# A minibinder against the copper resistance protein CopC

The binder covers a patch of CopC where loops meet strands, with an exposed phenylalanine, a proline and a valine bordered by charged side chains. The target comes from Hyphomicrobiales, and the binder is a 67-residue minibinder with two helices.

Target sequence: MRPTLFLPLLTATSFALVTAPALAHPALLRSDPAAGGTAKPPAVVSLWFSEKIEPVFNKLEIIDARGVHFEDGKASVAADDSKRLDVRVKPLPAGRYRVHWRASAADTHKIEGSFAFQVQP

Starting binder: QNLPSYGAGNVSPEEYQRVVALFPEFMRELEEELRQGGNDPDILEEMREYRRDFQEYQQEYRRQQQQ

Predicted structure:
Amino acid sequence: MRPTLFLPLLTATSFALVTAPALAHPALLRSDPAAGGTAKPPAVVSLWFSEKIEPVFNKLEIIDARGVHFEDGKASVAADDSKRLDVRVKPLPAGRYRVHWRASAADTHKIEGSFAFQVQP
Amino acid sequence: QNLPSYGAGNVSPEEYQRVVALFPEFMRELEEELRQGGNDPDILEEMREYRRDFQEYQQEYRRQQQQ
């Protein structure tokens, strides 16, 4: 029987075993509005990462189904939480929005992704 | 004018120097990515964005110092 061993793949992906450190790059832990969620129109979109984010070289774009951008200015790292990236948004009519994001960490690597949320009528 | 709060207001000289030192490292990583990606236009645009973002960061720091 093949045990479970598939699991070696776990993960950690590595080379081996110095193992470790798993969190060499930032990972998106959560957002407000939540990914895949429905919310009242927010004034700010916030993303929380697993590691500190550098104050530059980040991006948060909020785009509706017609390709219209709603971010209002540049994304910035929160003064009270160096793992949170925020952007103010223009008023969001009801509908679906996609967030495209990029976050930069001190090890000079970046990670990027996207998710969607909906704004209530 | 309705920008989110950026840091605790002014950038400290230590933080500024740290970011300045990181910029060429960020560019080197993008250059390697470009080499592996065969001149991908998206990477080229990202490099332009990084340069612009860094220039704006430096301009904001200089503005802070001229008060």

Every structure and outcome here is computed, and none has been confirmed by experiment. Mutations are always in the binder, and each mutant is built from and compared with the incumbent, the best design so far.

## The two helices and the N-terminal loop

The first mutant is p.Arg18His + p.Phe26Gln, both in helix 1. Arg18 forms a salt bridge with target Glu54, and Phe26 rests against target Phe57, Ser104 and Thr108. The mutant is predicted to perform far worse than the incumbent. It has no reliable docked position, so new contacts cannot be read. Losing either a dependable positive charge or a hydrophobic side chain could be responsible.

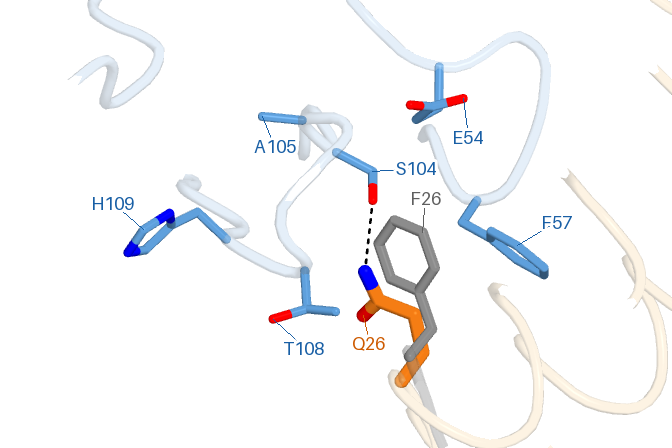
p.Phe26Gln near target Phe57, Ser104 and Thr108, with the old side chain gray, the new one orange and target residues blue. Here and below, any dashes link polar atoms that lie close in one sampled model; some don't hold up in repeat predictions, and the text doesn't count them.

Next is p.Glu15Ile + p.Glu46Asp. Glu15, in helix 1, lies near the similarly charged target Glu54. Glu46, in helix 2, pairs with target Arg102 and Lys110 and sits close to target Glu112. One would expect this mutant to bind far more weakly. Its placement is uncertain. The shorter aspartate may fall short of its partners, but the isoleucine could also be at fault.

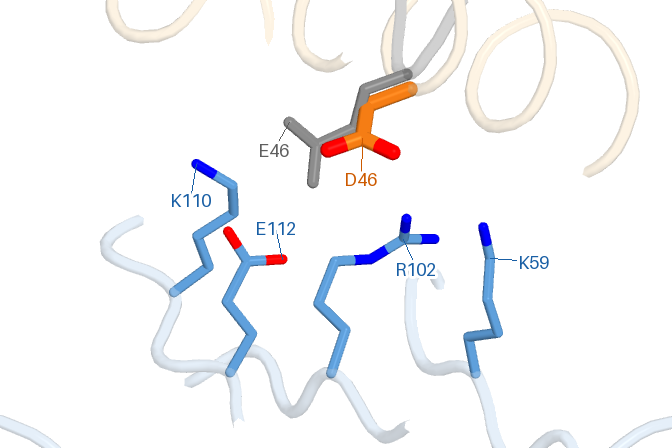
p.Glu46Asp laid onto the earlier design's pose, with target Arg102, Lys110 and Glu112.

In p.Pro4Thr + p.Tyr57Asp, the loop residue Pro4 starts out grazing target Lys74 and Arg88, while Tyr57 of helix 2 leans on target Val56. I read the pair as a large predicted loss for binding. No convincing complex emerges. A carboxylate is a poor neighbor for valine, which may explain the result, though the proline changes too.

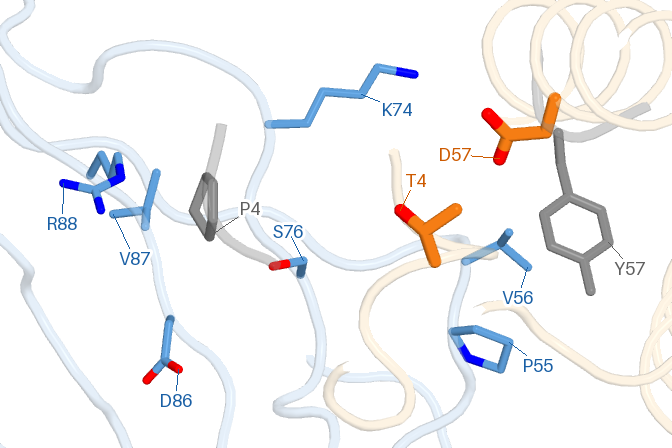
p.Pro4Thr + p.Tyr57Asp laid onto the earlier design's pose, with target Val56, Lys74 and Arg88.

The mutation p.Ser5Gln lengthens a loop residue that just brushes target Ser76. This binder is computed to bind about as strongly as the incumbent. Glutamine makes the same faint contact, suggesting that little depends on it, and serine stays.

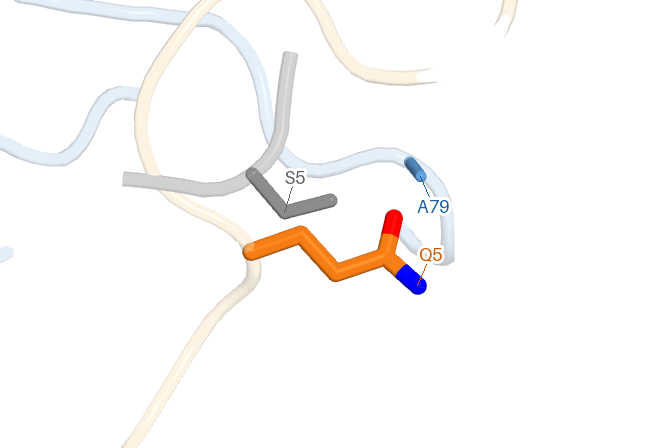
p.Ser5Gln with target Ala79.

The mutant p.Leu22Tyr + p.Tyr50Glu alters both helices. Leu22 lies against target Glu54, and Tyr50 against target Phe57 and Arg102. Its predicted performance is far below the incumbent's. It cannot be placed with confidence. Tyrosine may crowd position 22, or glutamate may be a poor replacement for a ring beside the target's phenylalanine.

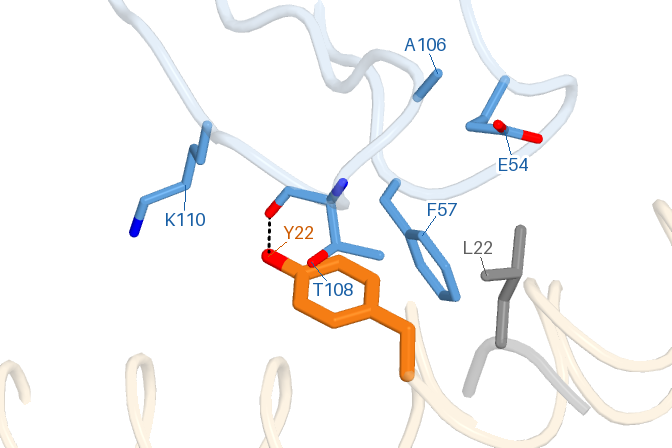
p.Leu22Tyr with target Glu54, Phe57 and Thr108.

## Helix 1 along the target's loops

In p.Glu25Pro, the original glutamate only skims target Thr108. One would expect weaker binding than the incumbent's. Proline keeps no consistent contact. Tyr50 gains a hydrogen bond to target Arg102, but Phe26 loses target Ser104 and Asp53 loses target Phe57. Proline lacks the backbone NH that a helix needs, so a distorted helix is a plausible cause.

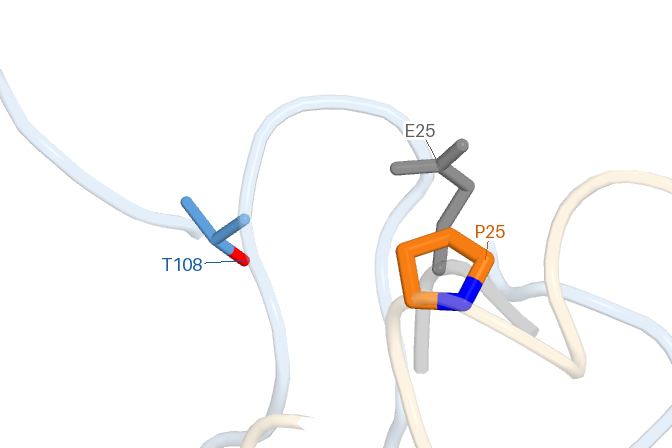
p.Glu25Pro with target Thr108.

The mutation p.Arg18Ile replaces the arginine that pairs with target Glu54. As I see it, this is a large loss for predicted binding. The mutant finds no dependable position on the target. Because it is a single change, it shows that position 18 matters, probably through the salt bridge, which isoleucine cannot form.

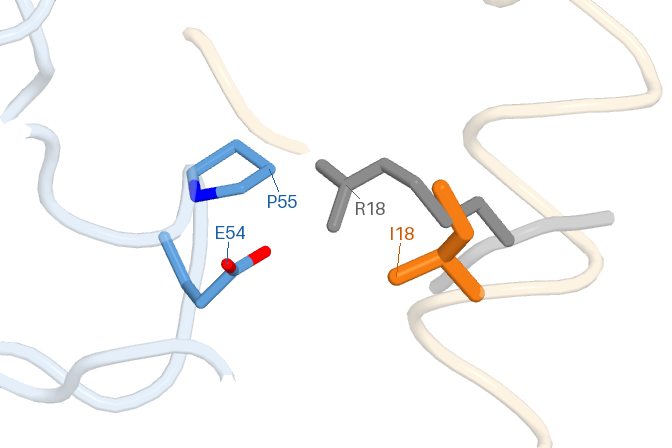
p.Arg18Ile with target Glu54 and Pro55.

Next comes p.Asn2Asp + p.Phe26Leu. Asn2, in the loop, lightly touches target Arg88, and Phe26 sits against target Phe57, Ser104 and Thr108. This binder is predicted to bind far more strongly, and it becomes the incumbent.

Asp2 has no lasting target contact, while Leu26 meets target Phe57 and His109. Val19 and Leu22 now also reach target Phe57, and Glu15 settles against target Pro55, no longer close to the charge of target Glu54. A smaller side chain that is still hydrophobic may let helix 1 seat more snugly. Neither mutation is tested alone, however, so the credit belongs to the pair.

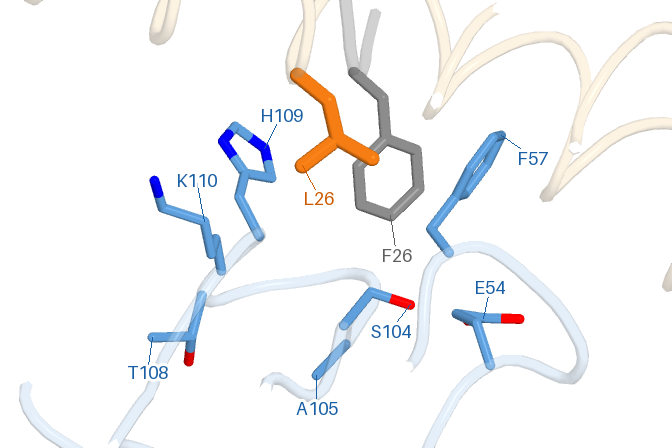
p.Phe26Leu with target Phe57, Ser104, Thr108 and His109.

With p.Glu25Leu we return to a glutamate that, in the new incumbent, rests against target His109. The mutant is predicted to perform far worse. Leucine touches the same histidine, so the contacts do not explain the drop. Since proline also fares poorly here, the position may prefer a polar or acidic side chain.

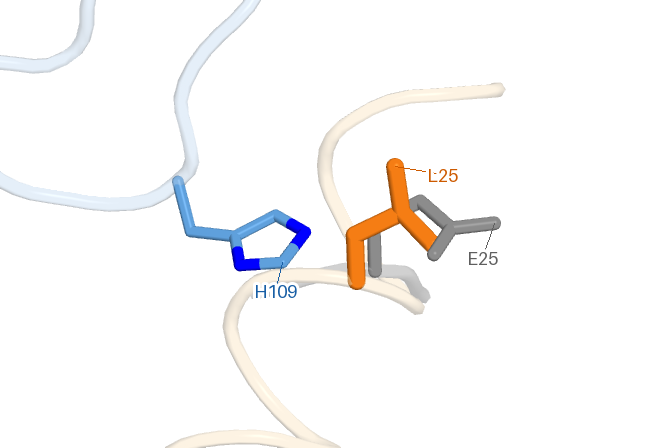
p.Glu25Leu with target His109.

## The acidic side of helix 2, and the loop

The mutation p.Glu49Asp shortens a helix 2 side chain that bridges to both target Lys59 and Arg102. One would expect this mutant to bind far more weakly. Aspartate keeps the lysine but loses the arginine. The charge is unchanged, so the likely problem is reach: in this incumbent, one methylene fewer seems too short to serve both partners.

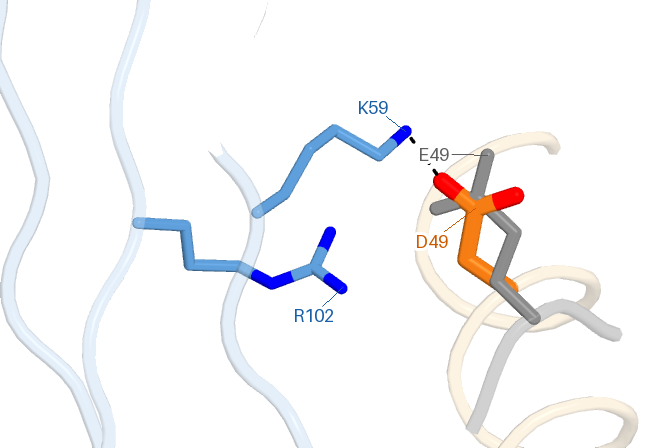
p.Glu49Asp with target Lys59 and Arg102.

In p.Gly7Ala, the starting glycine is a loop residue with no persistent target contact. I take this as a non-event for predicted binding. Alanine makes no regular contact either, so its methyl group apparently has nothing to engage. Glycine stays.

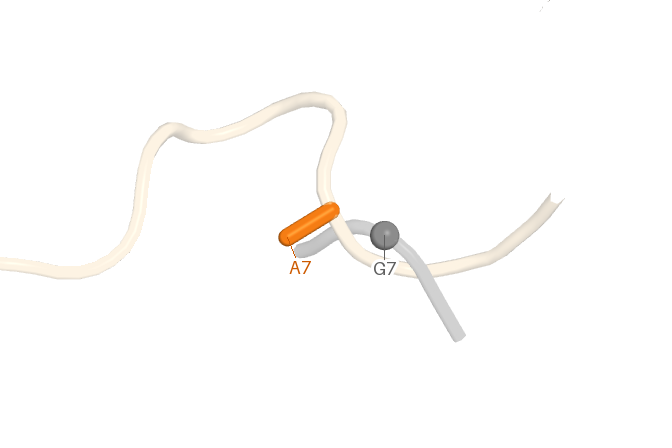
p.Gly7Ala, with no target residue close enough to be drawn.

The mutant p.Glu49Asp + p.Glu56Leu changes two helix 2 acids. Glu49 pairs with target Lys59 and Arg102, and Glu56 with target Lys74. Its computed binding is far weaker than the incumbent's. Asp49 again holds only the lysine, and Leu56 makes no stable contact. The aspartate alone already causes a large drop, so the cost of losing the second bridge is unknown.

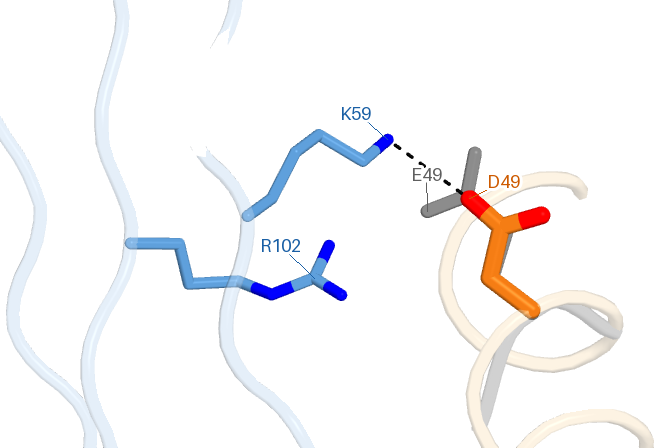
p.Glu49Asp from the double mutant, with target Lys59 and Arg102.

The mutation p.Glu49Ile puts a branched hydrocarbon in place of the acid that links target Lys59 and Arg102. This mutant is predicted to perform far worse. Both salt bridges vanish, and Asp53 also slips away from target Phe57. The two basic target residues appear to need a negative partner.

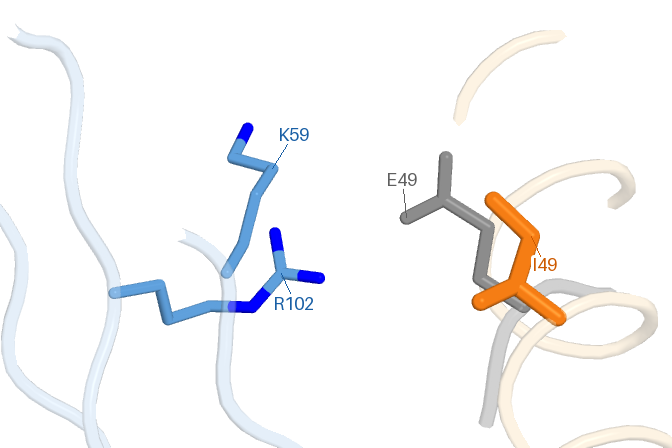
p.Glu49Ile with target Lys59 and Arg102.

## The aromatic center and its charged rim

In p.Phe23Leu, the original helix 1 ring lies against target Phe57. One would expect the mutant to bind more weakly. Leucine still touches that residue, and Tyr6 picks up target Ser76. The smaller side chain probably covers the target's ring less well, a reminder that the same substitution must be judged separately at each position.

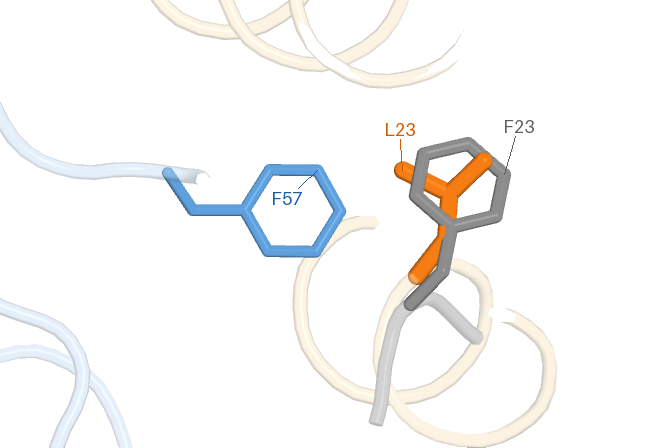
p.Phe23Leu with target Phe57.

The mutation p.Leu30Ala trims a helix 1 residue that makes only glancing contact with target Lys110. To my eye it is a predicted gain for binding, and this mutant becomes the incumbent. Ala30 has no consistent target contact. In helix 2, Glu49 now lies against target Lys59 as well as pairing with it, while Glu46 loses its salt bridge to target Arg102. The benefit seems indirect, perhaps because less bulk lets the helices settle differently.

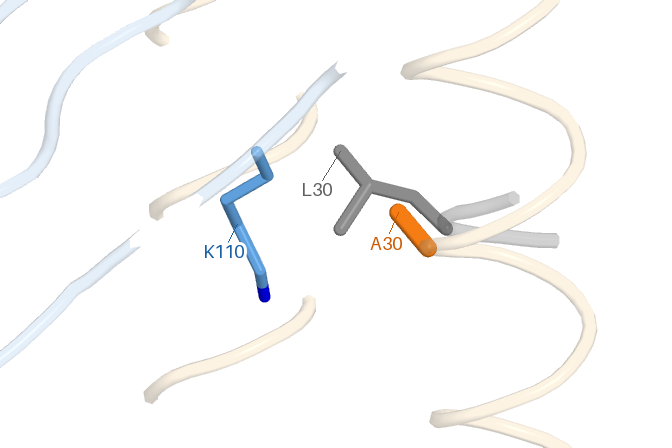
p.Leu30Ala with target Lys110.

Now p.Glu49Asp is made in the Ala30 background, where Glu49 rests against target Lys59 and bridges to both it and target Arg102. This binder is predicted to bind about as strongly as the incumbent. Aspartate keeps both bridges this time, and Glu45 adds one to target Lys59. Across these mutants, what seems to matter is that an acid reaches both partners, and the length required depends on its surroundings. Glutamate stays.

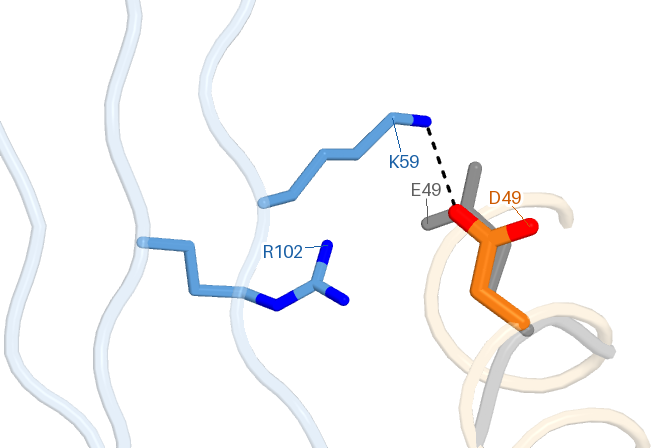
p.Glu49Asp in the Ala30 background, with target Lys59 and Arg102.

The mutant p.Arg18Lys + p.Glu29Trp changes helix 1 twice. Arg18 pairs with target Glu54 and lies near the positive target Lys52, while Glu29 touches and hydrogen-bonds to target His109. It is predicted to perform far worse than the incumbent. Lys18 holds no regular contact, and Trp29 lies against target Lys110 instead of the histidine. Leu22 gains target Thr108, but both it and Glu25 lose target His109, and Glu15 loses target Pro55. Helix 1 appears to shift, and either mutation could be the cause.

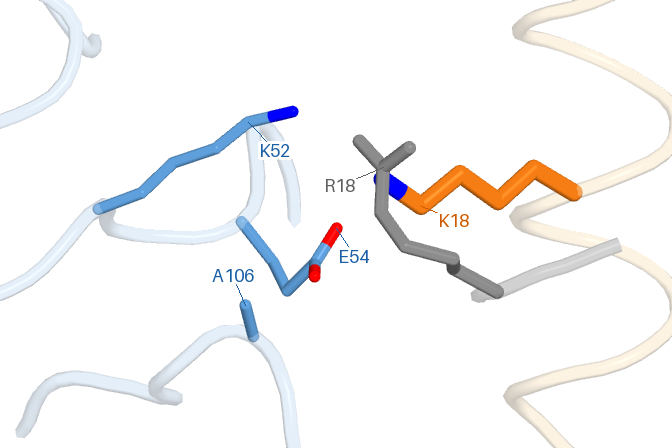
p.Arg18Lys with target Lys52 and Glu54.

## The interface as a whole

The best design carries p.Asn2Asp + p.Phe26Leu + p.Leu30Ala. It is predicted to bind far better than the starting design, with a confidently modelled interface.

Final binder: QDLPSYGAGNVSPEEYQRVVALFPELMREAEEELRQGGNDPDILEEMREYRRDFQEYQQEYRRQQQQ

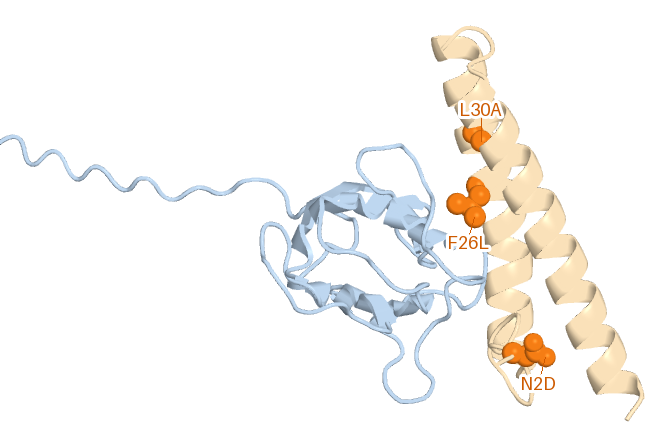
The final complex, with the target pale blue, the binder pale orange and side chains that differ from the start as orange spheres.

The predictions favor a hydrophobic enclosure around target Phe57, built chiefly from binder Val19, Leu22, Phe23, Leu26, Tyr50 and Phe54, with binder Tyr57 against target Val56. They prefer phenylalanine to leucine at position 23 and alanine to leucine at 30. Leucine at 26 is supported only in combination with Asp2.

Around that center, they favor complementary charges: binder Arg18 for target Glu54, and an acid at 49 that reaches both target Lys59 and Arg102. Glutamate does this in both backgrounds, and aspartate only with Ala30. Binder Glu25 and Glu29 border target His109. Binder Glu33 and Glu46 pair with target Lys110, and binder Asp53 and Glu56 with target Lys74, though these four are never tested singly.

The predictions argue against hydrophobic replacements at 18, 25 and 49, and against proline within helix 1 at 25. The small changes tried at loop positions 5 and 7 make little difference.